# Shaping a minibinder for anaphase-promoting complex subunit 10

The surface covered by this binder was a patch of strands, loops and a short helical stretch on anaphase-promoting complex subunit 10 from flowering plants (Mesangiospermae). The binder was a helical protein of 63 residues.

Target sequence: MAESSEGEEEGKLVGGNQQLVVDDDLCEMAKKAAWSVSSCKPGNGVLSLRDDNLDTYWQSDGAQPHLVNIQFQKKVKLQLVVLYVDFKLDESYTPSKISIRAGDGFHNLKEIKAIELVKPAGWVYISLSGNDPRETFVNTFMLQIAILSNHLNGRDTHVRQIKVYGPRPNPIPHQAFQFTSREFITYSTVR

Starting binder: SGESIEEKIKRLAKNDETLEEAKKMPDFKEALKNYIEGAEISEDEEFQKLAKELKEIYEKLSQ

Backbone model:
């Protein structure tokens, strides 16, 4: 069983029956983002996606597809989306088909992942990848999570939490360090 | 699908005339409130500034 060093302790989650396990070389990215939803029932809005409380949920109140928009001020690398959804709790409000889109804004979003859920029971892990086959991330200004349909032909959806992760920054400051590094050093004594 | 929440909010923030149109849209006020909440919790200074500006507009819609 591979476990992230942060799964159980990150963000003190409340509720639910399943621990979140995320690789320790991933960082949660959404703190610098603005979040919005296409619709919600009052009291079951965007904060329920971010409150670390698995007993609350965002409930849409409108036409499909139901959208969650996550927007950054600059391009970020995103690698993993996790959602907490539970068919036993939410029945016909449980998402069944999800489309994840990325782009610079609403007008040029492109689908980067499509998945189908069959009676999910907690955390759903969705890996993202870019255009380069060796990259396991997408570089984007905006991520959109679209709930295309629900189980049992339900119209509105429940999602109890969403988290978005990217790789820890890959420092190429070695070039800058090497250029501006002073007197080290350390290039095994040659400096 | 229709115009996004952010597109409606951006029109409202840039243009005084859209405030009167927003007053006629019963679902927009709640959507704006939810957007403000989602922007306020961002650690990004530009989103926090936007949230403050939109709060003033939201209060006008509440009157």
């Amino acid at each position: 069983m591979a476990e992230s060093s942060e799964g159980e302790e990150e963000g003190k989650l409340v509720g639910g029956n399943q621990q979140l396990v995320v690789d320790d070389d991933l960082c949660e990215m959404a703190k610098k983002a603005a979040w919005s939803v296409s619709s919600c029932k009052p009291g079951n809005g965007v904060l329920s996606l971010r409150d670390d409380n698995l007993d609350t949920y965002w409930q849409s109140d409108g036409a499909q597809p139901h959208l969650v928009n996550i927007q950054f001020q600059k391009k970020v690398k995103l690698q993993l989306v996790v959602l907490y959804v539970d068919f036993k709790l939410d029945e016909s409000y449980t998402p069944s088909k999800i489309s994840i889109r990325a782009g610079d804004g609403f007008h040029n979003l492109k689908e980067i992942k499509a998945i189908e859920l069959v009676k999910p029971a907690g955390w759903v892990y969705i890996s993202l990848s870019g255009n380069d086959p060796r990259e396991t991330f997408v570089n984007t200004f905006m991520l959109q999570i679209a709930i295309l349909s629900n189980h049992l032909n339900g119209r509105d959806t429940h999602v109890r939490q969403i988290k978005v992760y990217g790789p820890r920054p890959n420092p190429i400051p070695h070039q800058a360090f090497q250029f501006t590094s002073r007197e080290f050093i350390t290039y095994s004594t040659v400096r | 699908s229709g115009e996004s929440i952010e597109e409606k909010i951006k029109r409202l923030a840039k243009n005084d005339e859209t405030l009167e149109e927003a007053k006629k849209m019963p679902d927009f006020k709640e959507a704006l409130k939810n957007y403000i909440e989602g922007a306020e919790i961002s650690e990004d200074e530009e989103f926090q500034k936007l949230a403050k500006e939109l709060k003033e507009i939201y209060e006008k819609l509440s009157q």

All structures and outcomes were computed rather than measured, with each change judged by a structure prediction model's score for the interface. Each design was made from the best one so far, called the reference, and compared with it. Residues belong to the binder unless labelled as the target's.

## Design 1

The starting binder had no reliable placement on the target, so its contacts were unknown. Replacing G with F at position 38, in helix 3, was predicted to be deleterious. The placement stayed uncertain, leaving no structural explanation.

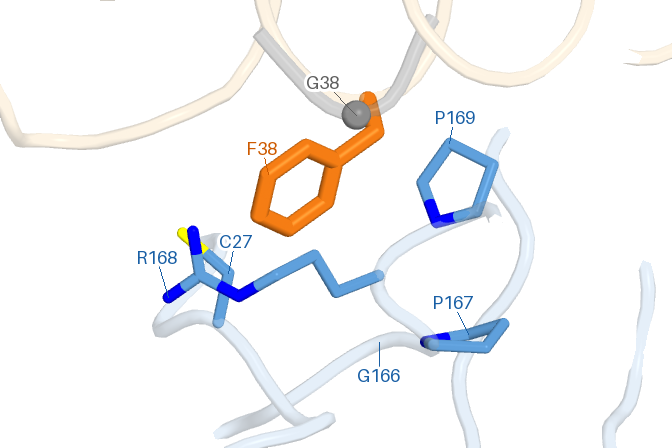
G to F at position 38, with the old residue gray, the new one orange, and target C27 and G166 to P169 blue. Each close-up shows one of several predicted models, with close polar atoms joined by dashes; some don't hold up in repeat predictions, and the text doesn't count them.

## Design 2

Y to N at position 35 removed a ring from helix 3, and D to G at position 44 removed a loop charge. The design was inferior by the score and still lacked a dependable pose.

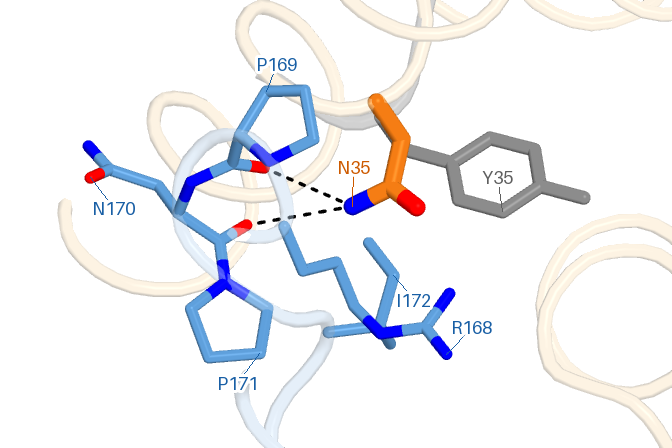
Y to N at position 35, with target R168 to I172.

## Design 3

This design combined A to E at position 13, P to N at 26, S to N at 42 and E to I at 46. The modelled interface deteriorated, with no trustworthy contacts to show why.

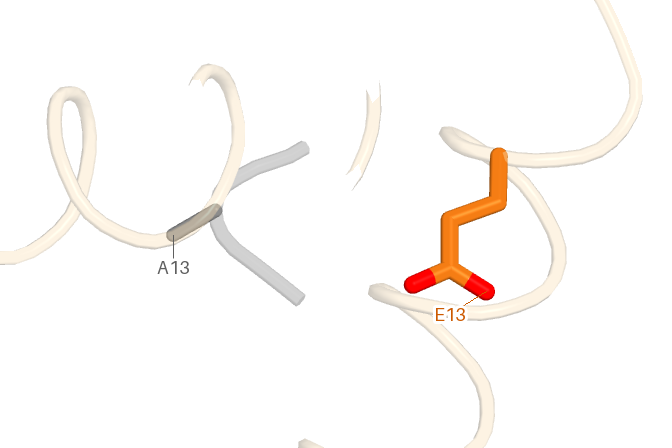
A to E at position 13, with no target residue nearby.

## Design 4

Helix 2 received E to R at position 20 and A to L at 22, while helix 3 received Y to M at 35 and G to A at 38. The set was predicted to destabilize the complex, and the docking remained unresolved.

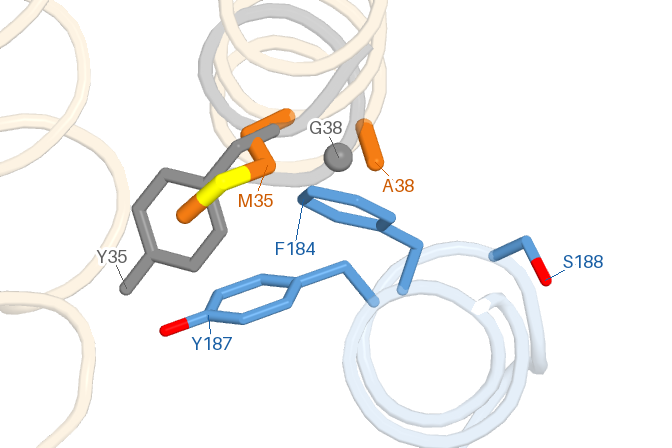
G to A at position 38 and Y to M at 35, with target F184, Y187 and S188.

## Design 5

E to N at position 7 neutralized an acid in helix 1, and E to D at 46 shortened one in helix 4. The pair scored below the starting binder and gave no settled pose.

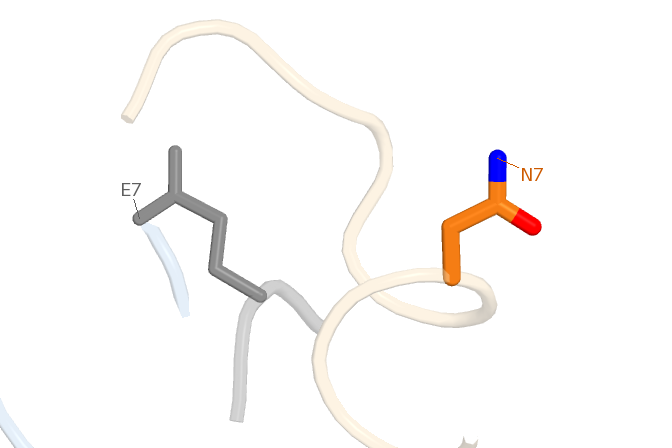
E to N at position 7, with no target residue in range.

## Design 6

K to E at position 10 reversed a charge in helix 1. This was predicted to stabilize the complex, and the design became the reference. The binder now had a credible pose, with E10 against target F106. Since the replacement came alone, that target loop probably suited an acid better than a lysine.

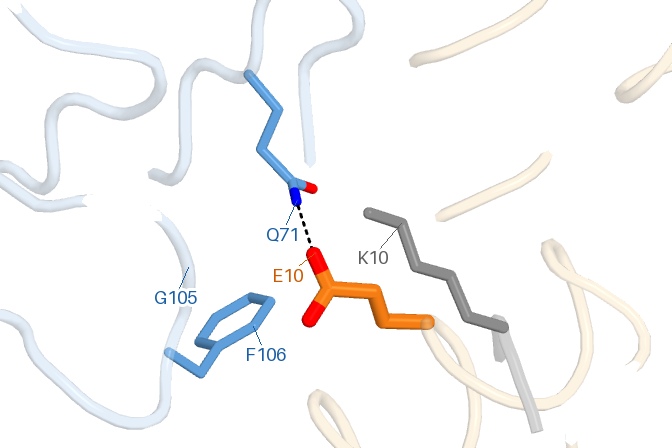
K to E at position 10, with target Q71, G105 and F106.

## Design 7

G to E at position 2 altered an N-terminal residue with no lasting target contact. The replacement was predicted to be neutral and was not kept. E2 found no partner either, which may explain the indifference.

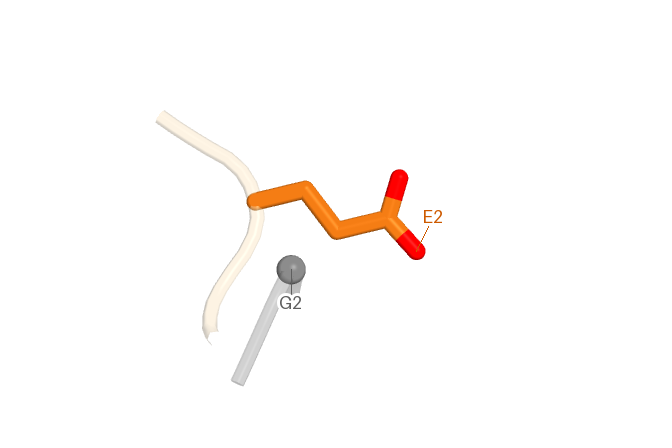
G to E at position 2, with no target residue nearby.

## Design 8

E to K at position 10 and N to I at 34 changed residues resting on target F106 and V37, respectively. Alongside came E to G at 46, which had grazed target Q73, and A to K at 51, which had no regular contact.

The modelled interface deteriorated sharply, and the pose became uncertain again. Restoring K10 was a likely contributor, given design 6, although the other replacements could have shared the blame.

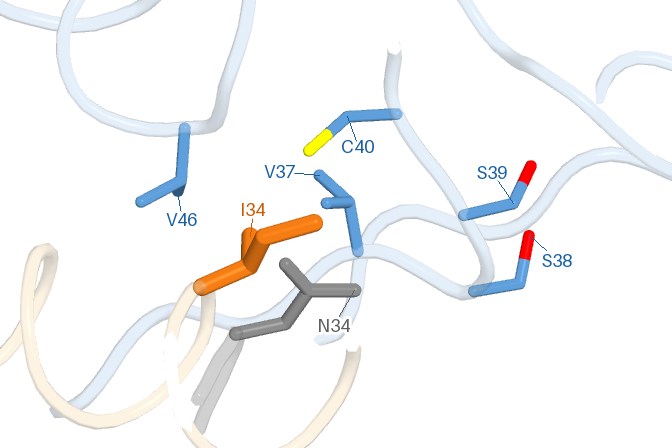
N to I at position 34, overlaid on the earlier pose with target V37 to C40 and V46.

## Design 9

M to D at position 25 changed a loop residue without steady contacts. I to L at 41 changed a helix 3 residue lying against target W35, L47 and R50.

The pair was predicted to be beneficial and was carried forward. L41 rested on target L47, while E10 gained a hydrogen bond to the backbone of target H107 and E46 settled against target Q73. Leucine branches farther from the backbone than isoleucine and may have seated the helix better, but its effect was not separated from that of D25.

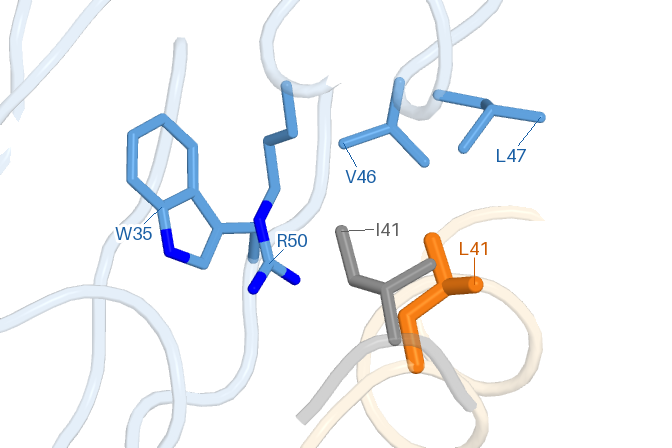
I to L at position 41, with target W35, V46, L47 and R50.

## Design 10

A to L at position 22, in helix 2, accompanied E to K at 59, in helix 4. Neither old residue consistently touched the target. The design was far inferior by the score and lost its reliable placement, a result the contacts did not explain.

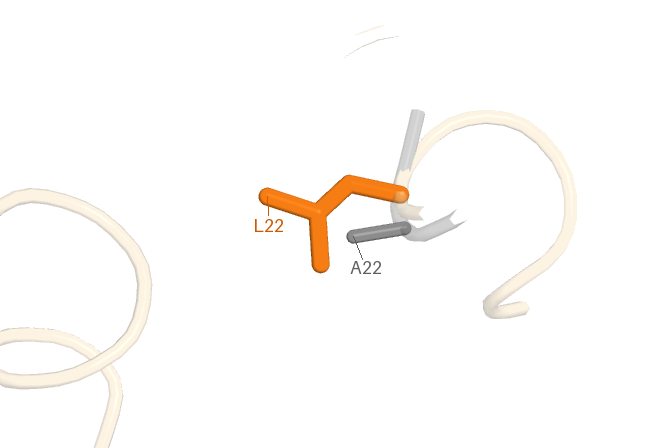
A to L at position 22, overlaid on the earlier pose with no target residue nearby.

## Design 11

A to L at position 22, outside the interface, was now paired with A to V at 39, where helix 3 brushed target A34 and W35. The modelled interface improved greatly, and both replacements entered the reference.

L22 made no steady contact, and V39 still touched those residues only lightly. Elsewhere, E6 gained a hydrogen bond to target S36, N34 met target C40 and E37 met target L47, while E7 and E10 lost some contacts with the target's G105 and F106 loop. The larger hydrophobic side chains may have adjusted how the helices sat together. L22 was evidently tolerable here, casting suspicion on K59 in design 10.

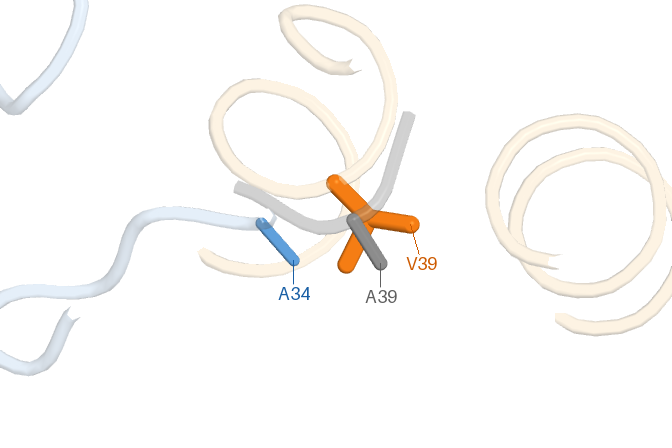
A to V at position 39, with target A34.

## Design 12

D to Y at position 25 and E to K at 59 removed two acids that had no stable target partners. Together they were predicted to destabilize the complex severely.

Neither new residue engaged the target, yet the binder shifted, separating E6 from target S36 and L41 from target W35. Both designs containing K59 had now fared badly, suggesting an indirect effect through charge or folding, though it was never tested alone.

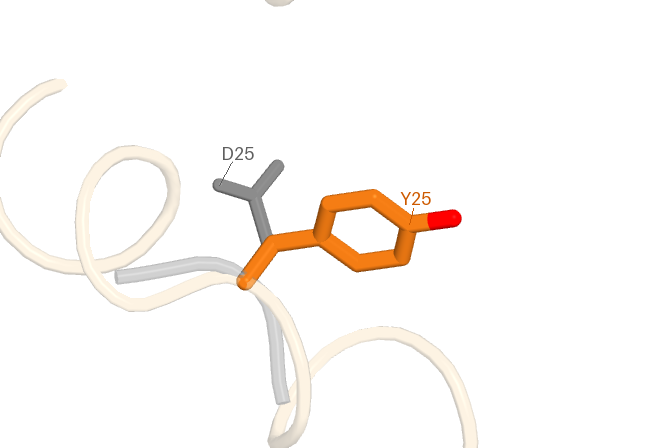
D to Y at position 25, with no target residue in range.

## Design 13

L to G at position 41 removed a side chain that in this reference lay against target W35, L47 and R50. S to T at 42 changed a loop residue that hydrogen-bonded to the backbone of target K32 and touched target A33.

The pair was predicted to be strongly deleterious. The G41 backbone bonded to target R50, T42 bonded to the backbone of target K31 and A33, and E43 formed a salt bridge with target K31, while D44 left target K32. The polar gains probably could not repay the lost hydrophobic packing, and glycine may also have loosened the helix.

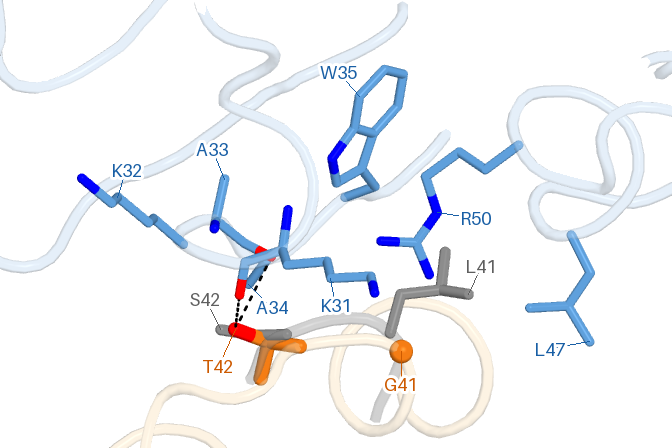
L to G at position 41 and S to T at 42, with target K31 to W35, L47 and R50.

## Design 14

Four loop residues without persistent target contacts changed: G to E at position 2, S to T at 4, N to G at 15 and T to N at 18. The design was superior by the score and became the reference.

None of the new residues held onto the target, but the pose moved. E6 now lay against target L67, and E7 against target F106 and H107, while the contacts gained in design 11 disappeared. Glycine and asparagine fit turns well and may have repositioned helix 1, although no single replacement could be credited.

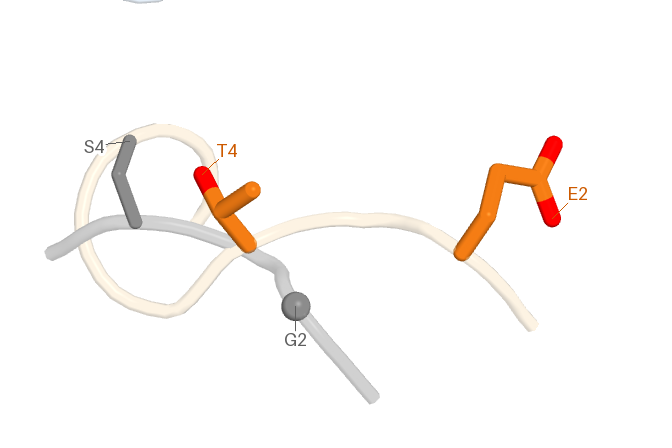
G to E at position 2 and S to T at 4, with no target residue nearby.

## Design 15

E to R at position 10 changed a residue nestled against target G105, F106 and H107, with hydrogen bonds to that loop's backbone and histidine. E to D at 46 shortened a side chain skimming target Q73.

The modelled interface deteriorated markedly. D46 kept its light touch, but R10 lost hold of the loop and the binder shifted. A carboxylate accepts hydrogen bonds whereas arginine's side chain donates them, a plausible reason why neither R nor the earlier K matched E here.

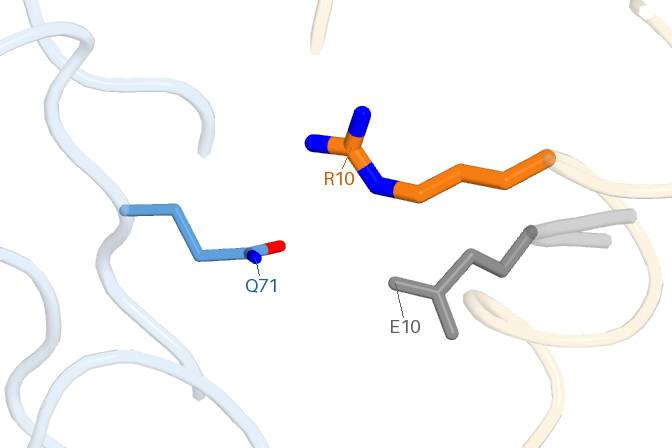
E to R at position 10, with target Q71.

## Design 16

E to D at position 7 shortened the side chain lying against target F106 and H107 by one carbon. This was predicted to be highly deleterious. D7 scarcely reached those rings, and N34 lost its hydrogen bond to the backbone of target S38. With charge unchanged, the likely causes were shorter reach and aspartate's poorer fit in helices.

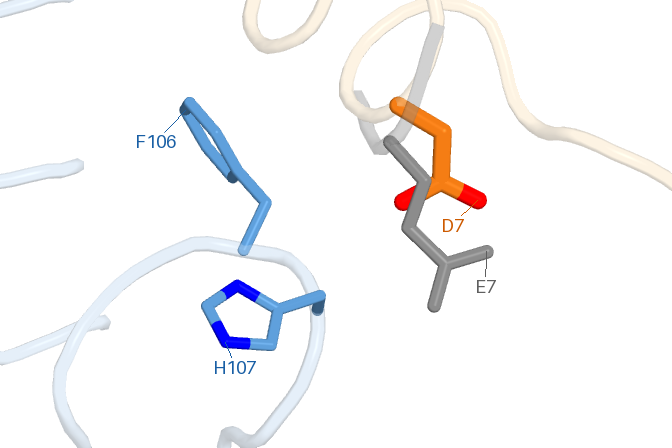
E to D at position 7, with target F106 and H107.

## Design 17

E to F at position 6 changed a residue touching target L67 and F106. Y to D at 35 removed a tyrosine that leaned on target S36 and F106 and hydrogen-bonded to target Q71.

By the score, the design was much inferior. In the shifted pose, F6 had no steady partner, D35 only grazed target S36, and E7 came away from target F106 and H107. Aspartate probably could not span the tyrosine's space, though either replacement might have driven the loss.

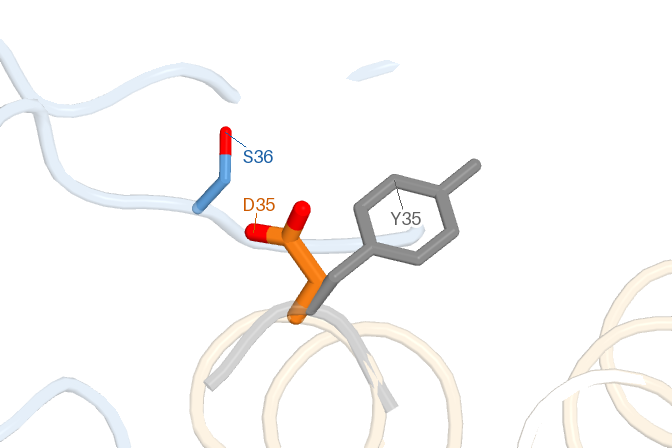
Y to D at position 35, with target S36.

## Design 18

E to H at position 7 changed a neighbor of target F106 and H107. F to Y at 47 added a hydroxyl to a helix 4 ring seated among target A34, Q71, F72 and Q73.

The pair was predicted to destabilize the complex and was dropped. Both residues kept their packing and added hydrogen bonds to the target backbone, H7 at F106 and Y47 at Q71 and F72. However, S42 lost its packing against target A34, as did D44 against target Q73. The new bonds may not have offset those losses and the cost of stripping water from polar groups.

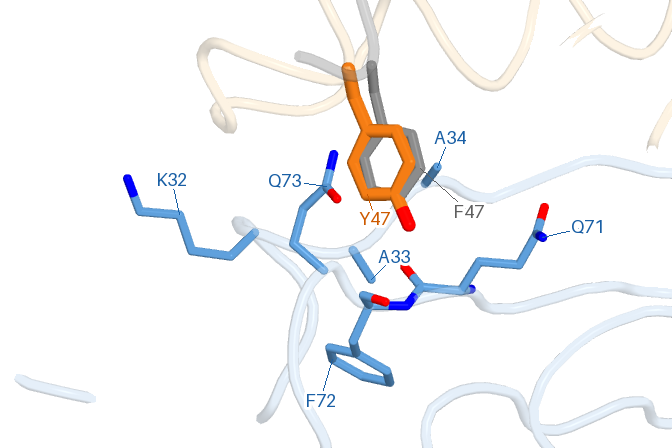
F to Y at position 47, with target K32 to A34 and Q71 to Q73.

## The resulting binder

Design 14 was the best overall, far superior to the start by the score and with a confidently predicted interface. It carried E10, then D25 and L41, then L22 and V39, and finally E2, T4, G15 and N18.

Final sequence: SEETIEEKIERLAKGDENLEELKKDPDFKEALKNYIEGVELSEDEEFQKLAKELKEIYEKLSQ

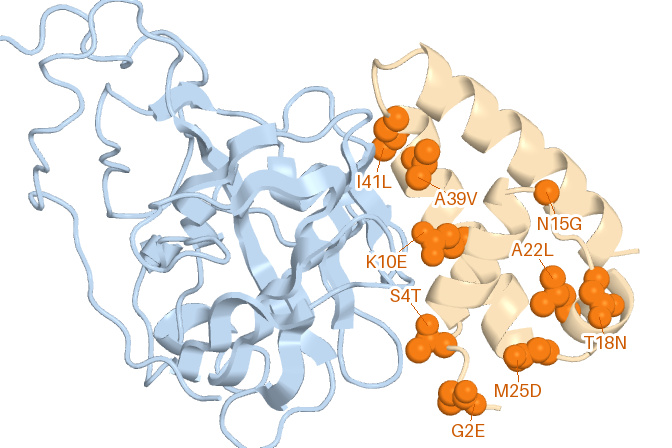
The final complex, with the target pale blue, the binder pale orange and side chains that differ from the start as orange spheres.

## What this target wants

The predictions favored glutamates on helix 1 facing the target's G105 to H107 loop. The clearest evidence was for a hydrogen bond acceptor at position 10 and glutamate's full length at 7, with E6 packing beside them on target L67 and F106.

Along helix 3, the favored design placed N34 at target S38, Y35 among target S36, Q71 and F106, and the aliphatic V39 and L41 on target A34 and L47. The small polar S42 and D44 hydrogen-bonded to the target's K32 backbone and Q73, while the nonpolar F47 ring covered target A34 and Q71 to Q73. These preferences were less certain, resting on modelled contacts and combined replacements.

The predictions argued against basic residues at position 10 and aspartate at 7. More tentatively, they disfavored lysine at 59, glycine at 41, tyrosine at 47 and losing the ring at 35. Extra hydrogen bonds were no guarantee of a better modelled interface when existing packing was lost.